Our target was a response regulatory domain-containing protein from unclassified Candidatus Aminicenantes, possibly just one domain of it: MWPRTTFQPEKQVASSLSGKGWKILVVEDEAIIAMDIQSILNKIGFAQAEVVHTGEESIQKVASGRPHLVLMDIKLKGKLDGIQAAQEIFHQYNVPVIYITAFGDEGTLKRANGTARYGFITKPFEETDLQSTIQNALHKAYI

The binder began as this nanobody: QVQLQESGGGLVQAGGSLRLSCAASGNTSRIRVMGWYRQAPGKEREFVAAINLVGIPNYADSVKGRFTISRDNAKNTVYLQMNSLKPEDTAVYYCASRFESYWGQGTQVTVSS

Structure prediction before any mutation:
């Protein structure tokens, strides 16, 4: 019903995708950044995203929570960085991952290779950057 | 283009209380979450508390039940009420918004035993 009857340019696709049943997991070890992401997601129509703080936790939460999309900070504390965690998540569960990167992380992004196909967001980010990247990723993965 | 100014630090005995304030000025329209980090000498900065625009807080486990964060959106100000202070709470307390973008100058809190 939603996509077939209301598909329009990007803005209206966003409305038809807005938060209804989409589960987003945020992987970010800095609490203020994670809360900022959650605030943006709520404003653009997504339900309160779950947050975990390590790559290891992200794999566990994907297995149990079955999110449709993961927002993954590349630099994480712990044994796994965000690229390693994302590769495992995609390999085992086929869940799309959007990377959150610091400015100038080009060399690190090369390691992401095929798992970066759903995009990345450079910190500091704006509401529109997050919205458009998520909408494109969901469209690519599920539509 | 955002300035964060902390105040309210000082010396207090263990078991005592302090209230910190952080006022934001400048282009505050991009500020959704405000909060506090602290850094003791020789240690990494650690998260203390943050609060979003609608007043939902988040606390580090080490301060939960003792500290209360609140905000006054009309004044673009957040407050940290610190009760039952312990010597391990001794640190410079920094106001922050969007960790990578906006930090205050810090205010010293010293808890004597």
């Amino acid at each position: 019903m939603w996509p077939r009857t209301t598909f329009q340019p990007e803005k209206q696709v966003a409305s038809s995708l807005s938060g209804k049943g989409w589960k987003i997991l945020v992987v970010e070890d800095e609490a203020i950044i994670a809360m900022d992401i959650q605030s943006i997601l709520n404003k653009i129509g997504f339900a309160q995203a779950e947050v975990v703080h390590t790559g290891e936790e992200s794999i566990q939460k994907v297995a149990s929570g079955r999110p449709h999309l993961v927002l993954m900070d590349i630099k994480l504390k712990g044994k796994l960085d965000g690229i390693q965690a994302a590769q495992e998540i995609f390999h085992q569960y086929n869940v799309p991952v959007i990377y959150i990167t610091a400015f100038g992380d080009e060399g690190t992004l090369k390691r992401a290779n095929g798992t970066a196909r759903y995009g990345f967001i450079t910190k500091p980010f704006e509401e529109t950057d997050l919205q458009s990247t998520i909408q494109n990723a969901l469209h690519k993965a599920y539509i | 283009q955002v300035q964060l100014q902390e105040s309210g630090g000082g010396l207090v005995q263990a078991g005592g209380s302090l209230r910190l304030s952080c006022a934001a000025s400048g282009n505050t329209s991009r500020i959704r979450v405000m909060g506090w980090y602290r850094q003791a000498p020789g240690k990494e900065r650690e998260f203390v508390a943050a609060i979003n625009l609608v007043g939902i807080p988040n606390y580090a486990d080490s301060v939960k039940g003792r500290f209360t964060i609140s905000r006054d959106n009309a004044k673009n100000t957040v407050y940290l009420q610190m009760n039952s202070l312990k010597p391990e709470d001794t640190a410079v307390y920094y106001c922050a918004s969007r960790f990578e973008s906006y930090w205050g100058q810090g205010t010293q809190v010293t808890v004597s035993s």

Residues are numbered sequentially along each chain, with no antibody numbering scheme. Every structure and outcome I describe is a computed prediction, untested by experiment.

The site was a helical stretch of the target from A31 to K43, plus loop residues E30 and K123 to E126. It mixed exposed hydrophobic side chains, such as I32, I33, M35 and I40, with charged ones. The starting nanobody met it with all three CDRs and with framework residues Y37 and F47.

## Variant 1: positions 35, 50 and 52

Predicted affinity for the G35->K, A50->L, N52->G variant went down sharply. Binder G35 in CDR1 had grazed target I32, while in CDR2, A50 rested on target M35 and N52 lay near target M35 and S39. No reliable pose remained. Two small residues had grown, so crowding was plausible, but I could not blame any one mutation.

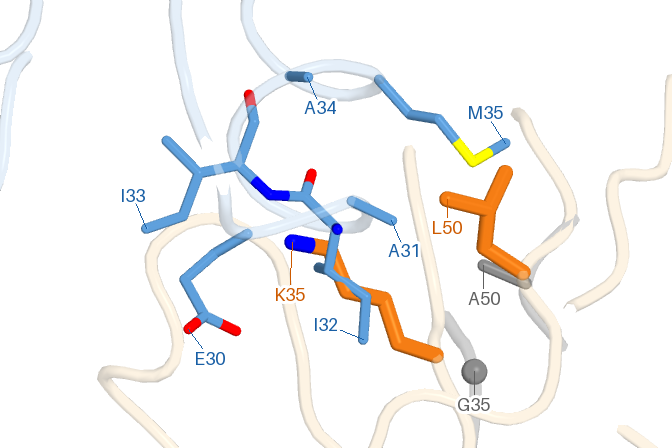
A50->L and G35->K laid onto the earlier pose near target E30 to M35, with old side chains gray, new ones orange and target residues blue. Dashes in these pictures mark polar contacts in a single prediction; the description keeps to bonds found in a majority of the models.

## Variant 2: position 58

For the N58->Y variant, modelled affinity declined. Binder N58 in CDR2 had leaned on target M35, and with tyrosine the docking became uncertain. Aromatic rings often pair well with methionine, but a rigid ring may not have fitted here.

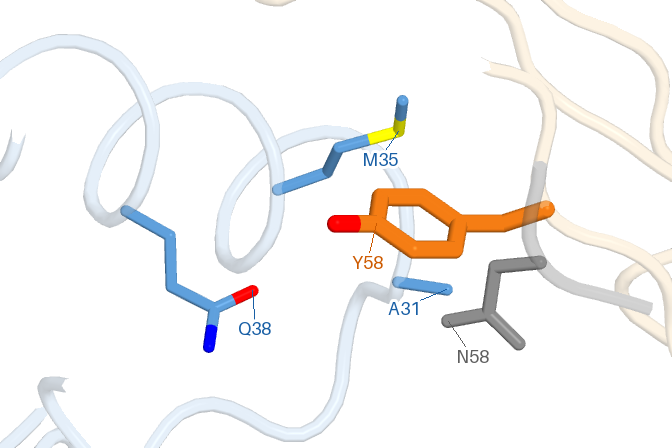
N58->Y with target A31, M35 and Q38.

## Variant 3: position 57

Here was my read on P57->T: probably a gain in affinity. Neither residue at this CDR2 position made a lasting contact, although binder V33 newly reached target I32. Removing proline may have relaxed the backbone, an indirect effect the contacts could not establish. This variant became the current lead.

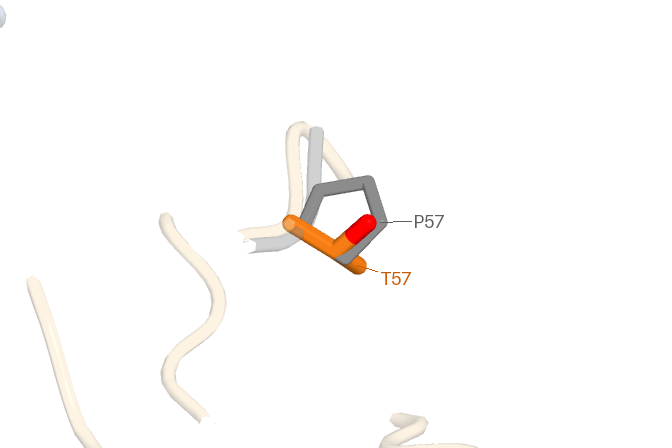
P57->T, with no target residue close enough to be drawn.

## Variant 4: positions 32, 35 and 56

When we introduced R32->L, G35->L and I56->W, what we saw was much looser predicted binding. Binder R32 in CDR1 had formed a salt bridge with target D36 and lain against target I40. Binder G35 and I56 had only brushed target I32 and M35, respectively. The variant found no convincing pose, and the lost charge could not be separated from the added bulk.

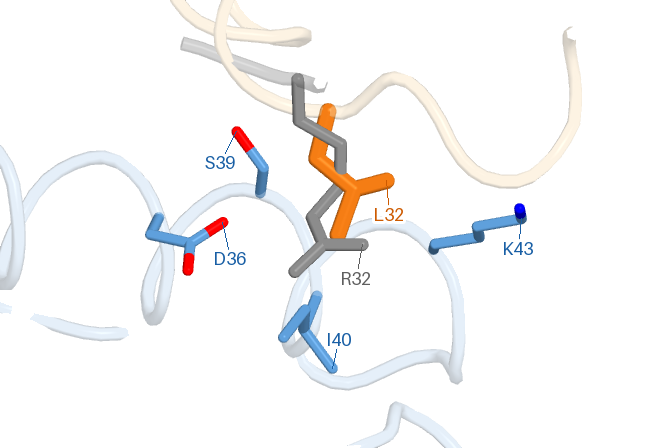
R32->L with target D36, S39, I40 and K43.

## Variant 5: positions 32, 50 and 51

R32->H, A50->E and I51->V, when placed in the current lead, shifted computed binding very unfavorably. The complex could no longer be placed with confidence. Histidine was a poor substitute for arginine's charge beside target D36, and glutamate put a charge where alanine had met hydrophobic target M35. Either might have hurt. Binder I51 had only skimmed that methionine.

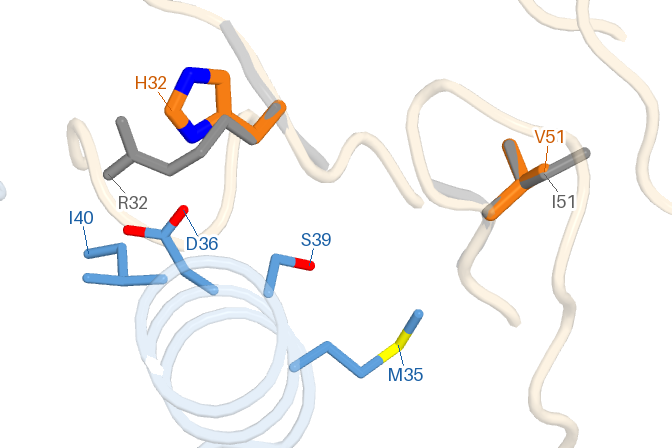
R32->H and I51->V laid onto the earlier pose, with target M35, D36, S39 and I40.

## Variant 6: position 102

Next came Y102->K, and predicted binding held. Neither side chain at this CDR3 position engaged the target consistently, which probably explained the tolerance. The current lead kept its tyrosine.

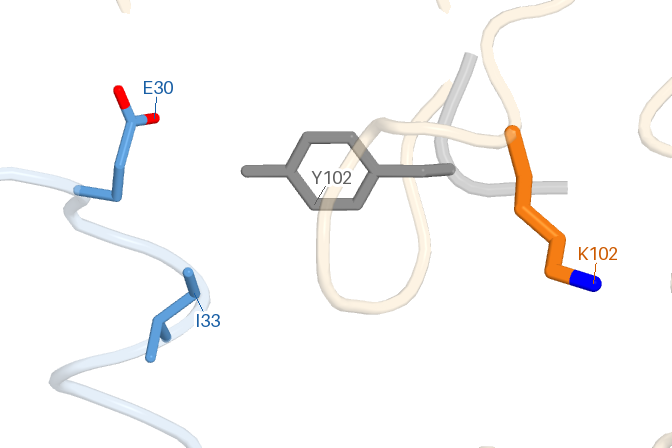
Y102->K with target E30 and I33.

## Variant 7: position 33

Predicted affinity for the V33->T variant fell steeply. Binder V33 in CDR1 had nestled against target I32, M35 and D36, and threonine left no dependable pose. The two side chains have nearly the same shape, with a hydroxyl replacing a methyl, so I inferred that this spot needed a nonpolar surface.

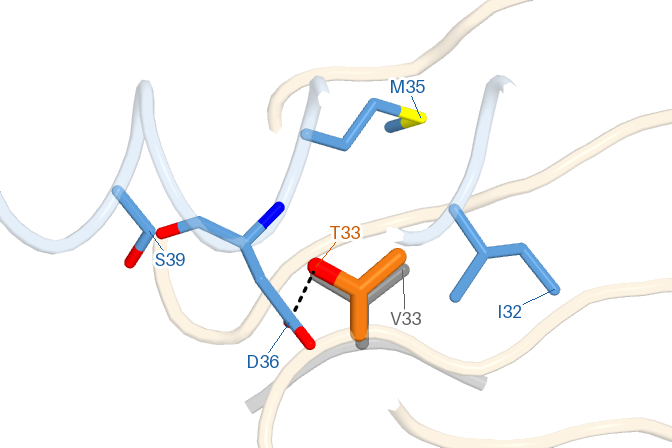
V33->T with target I32, M35, D36 and S39.

## Variant 8: positions 96, 98 and 102

For the A96->Y, R98->I, Y102->I variant, modelled affinity declined greatly. In CDR3, binder R98 had made a salt bridge to target D36 and a hydrogen bond to the backbone of target F125. Isoleucine's side chain could do neither. Binder A96 had lightly touched target I32, and Y102 had no regular partner. With three changes and no settled pose, losing arginine was only a suspect.

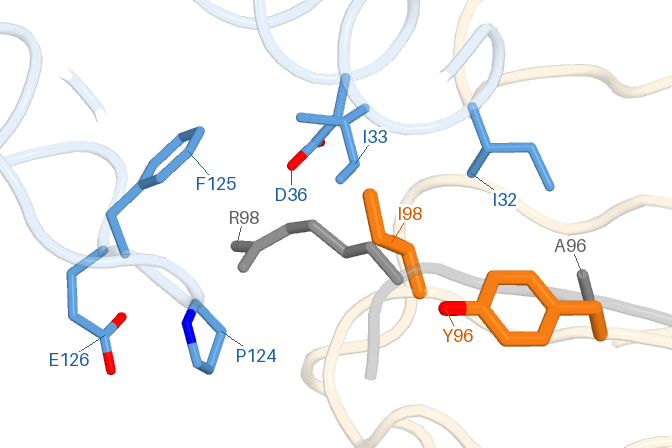
R98->I and A96->Y with target I32, I33, D36 and P124 to E126.

## Variant 9: position 50

My read on A50->I was a probable large loss in affinity. Binder A50 had sat against target M35, and isoleucine alone was enough to leave the docking unresolved. Since both are hydrophobic, I suspected a lack of room, which also fitted the earlier variants carrying leucine or glutamate here.

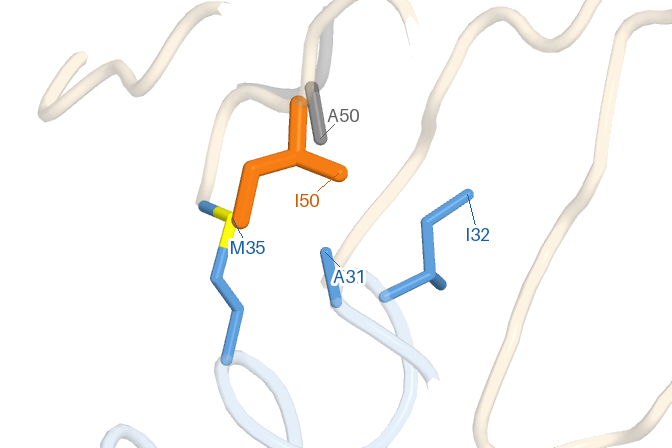
A50->I laid onto the earlier pose, with target A31, I32 and M35.

## Variant 10: position 98

When we introduced R98->K, the prediction was far looser binding. Lysine kept the positive charge, yet no trustworthy pose emerged. Arginine's broad, flat guanidinium group can bond in several directions, and binder R98 had linked target D36 to the backbone of target F125. Lysine's single amine probably could not span them.

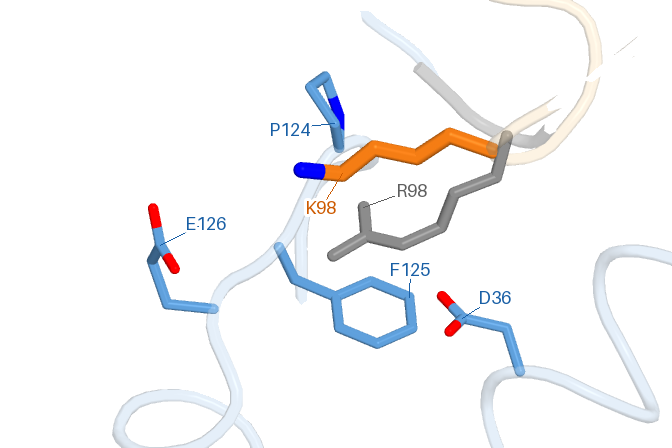
R98->K with target D36, P124, F125 and E126.

## Variant 11: positions 30, 96 and 102

Placed in the current lead, R30->F, A96->Y and Y102->Q shifted expected binding strongly for the worse. Binder R30 in CDR1 had formed a salt bridge with target E126, while A96 had scarcely met target I32 and Y102 had stayed clear. The binding mode became uncertain. Both variants carrying A96->Y had now fared badly, hinting at crowding, though neither isolated it.

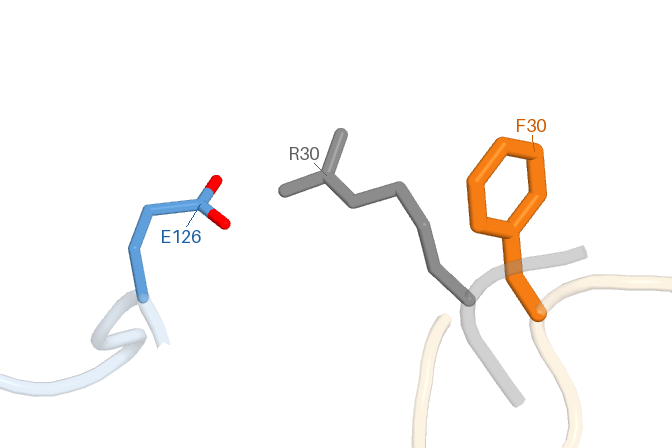
R30->F with target E126.

## Variant 12: positions 30, 32 and 99

With R30->S, R32->L and F99->L, predicted binding held about level. Binder positions 30 and 32 gave up their salt bridges to target E126 and D36, and L32 lay against target S39 and I40. In CDR3, where F99 had lacked a stable contact in the current lead, L99 touched target D36, P124 and F125 and made a backbone hydrogen bond to D36.

Binder E100 and S101 picked up target I33 and P124, respectively, but E100 also approached the like-charged target E30, and binder V33 lost target I32. Gains and losses may have cancelled. The current lead was unchanged.

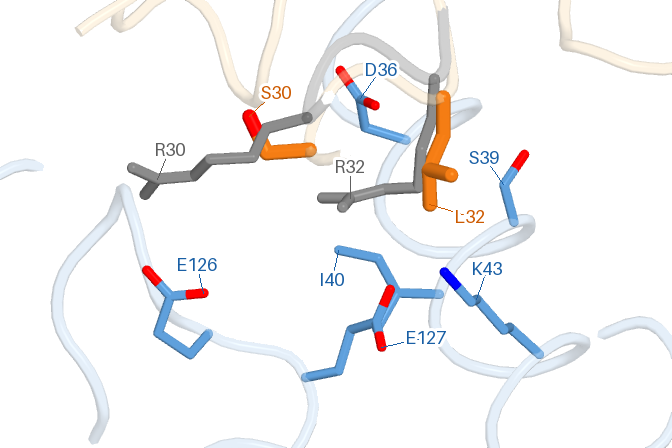
R32->L and R30->S with target D36, S39, I40, K43, E126 and E127.

## Variant 13: position 58

Predicted affinity for the N58->K variant stayed about the same. Lysine only grazed target M35, and binder A50 lost its hold on that residue too. Close packing at position 58 thus seemed dispensable, and flexible lysine could perhaps move aside where tyrosine could not. The current lead kept N58.

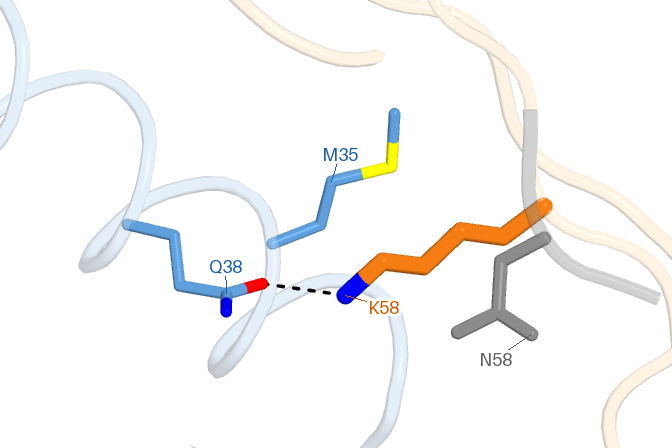
N58->K with target M35 and Q38.

## Variant 14: positions 30, 54 and 56

For the R30->S, V54->G, I56->T variant, modelled affinity improved. Binder S30 lost the salt bridge to target E126. In CDR2, position 54 stayed out of contact and T56 brushed target M35 as isoleucine had. Binder F99 gained target K123. These contacts did not really explain the improvement, and no single mutation could take credit. All three entered the current lead.

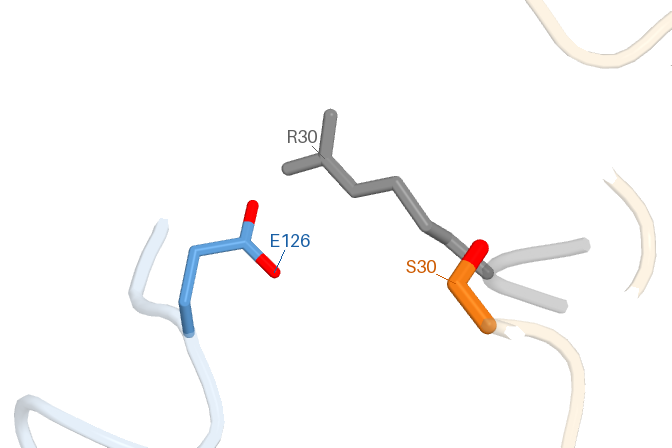
R30->S with target E126.

## Variant 15: position 98

My read on R98->Y was probably a loss in affinity. In the current lead, binder R98 lay against target D36 and now formed its salt bridge with target E126. Tyrosine gave that up and settled against target I33, D36 and F125, while binder R32 lost target I40 and F99 lost target K123. The ring's packing may have spared it lysine's larger drop, but apparently could not replace arginine's polar bonds.

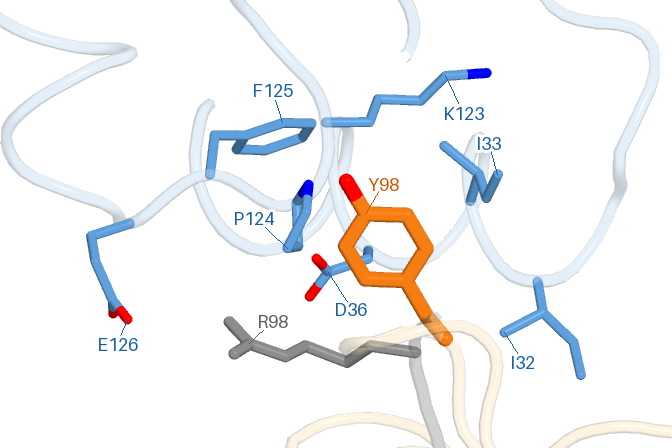
R98->Y with target I32, I33, D36 and K123 to E126.

## Variant 16: position 32

When we introduced R32->L alone, we saw tighter predicted binding. Leucine surrendered the salt bridge to target D36, kept target S39 and I40, and added target K43. Binder F99 gained packing and a backbone hydrogen bond with target D36, and binder R98 reached target P124.

Leucine plausibly suited I40 and the hydrocarbon stem of K43, while freeing D36 for CDR3. In hindsight, variant 4 more likely suffered from its other mutations, although its background differed. R32->L joined the current lead.

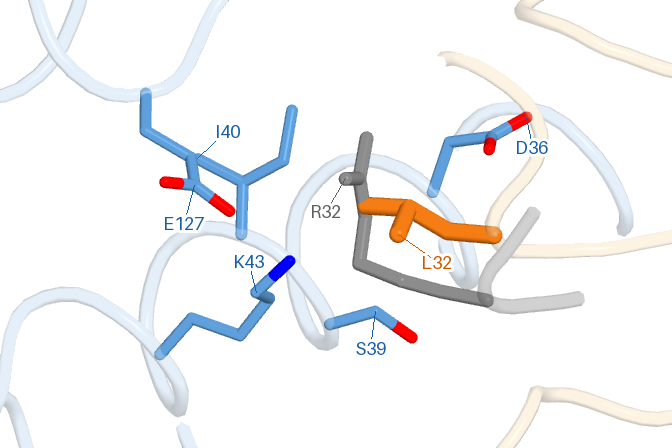
R32->L with target D36, S39, I40, K43 and E127.

## Variant 17: positions 50, 52 and 99

A50->V, N52->V and F99->Y, placed in the current lead, shifted computed binding markedly downward. Binder A50 had rested on target M35, and N52 had hydrogen-bonded to target S39. Binder F99 had been surrounded by target I33, D36, I37, I40, K123, P124 and F125. No credible pose survived. Crowding at 50, a lost hydrogen bond at 52 or a buried hydroxyl at 99 could each have contributed.

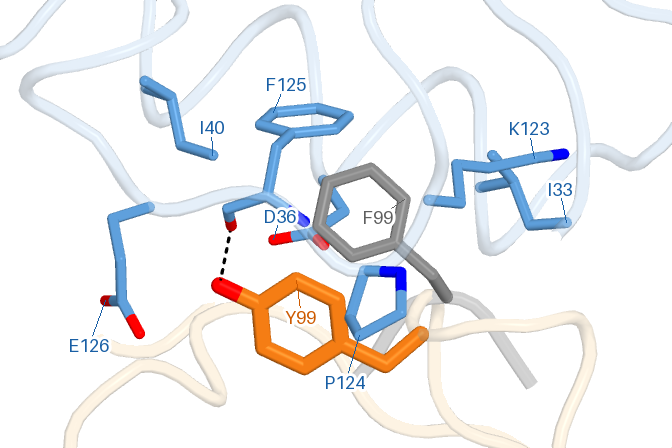
F99->Y with target I33, D36, I40 and K123 to E126.

## The design and its target

The best design was variant 16, carrying R30->S, R32->L, V54->G, I56->T and P57->T. Its interface was confidently modelled, and its predicted binding was far better than at the start.

Its sequence was: QVQLQESGGGLVQAGGSLRLSCAASGNTSSILVMGWYRQAPGKEREFVAAINLGGTTNYADSVKGRFTISRDNAKNTVYLQMNSLKPEDTAVYYCASRFESYWGQGTQVTVSS

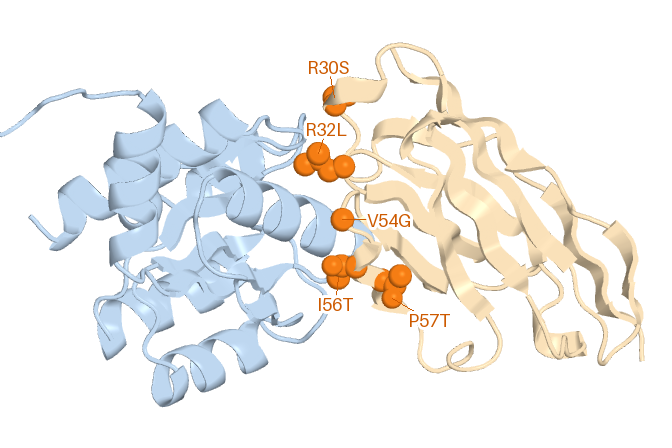
The whole final complex, with the target pale blue, the binder pale orange and side chains that differ from the start as orange spheres.

So what did this target want? Along its helix, the predictions favored compact, nonpolar binder residues: L32 against target S39, I40 and K43, V33 against target M35 and D36, and a small A50 against target M35. In CDR3, they favored arginine at 98, paired with target E126. Binder F99 filled the largely hydrophobic patch between helix and loop, although leucine there was tolerated in one combination.

The modelled interface also kept binder Y37 hydrogen-bonded to target E30, F47 on target A31 and I32, and N52 hydrogen-bonded to target S39, none of them tested singly. Binder E100 touched target I33 but sat beside the like-charged target E30, a possible weakness.

The predictions argued against a polar residue at binder position 33, added bulk at 50, tyrosine at 58 and replacing R98, even with lysine. More tentatively, they disfavored large residues at 35 and 96. They did not require the CDR1 salt bridges, and favored close, nonpolar fit on the helix with one well-placed arginine in CDR3.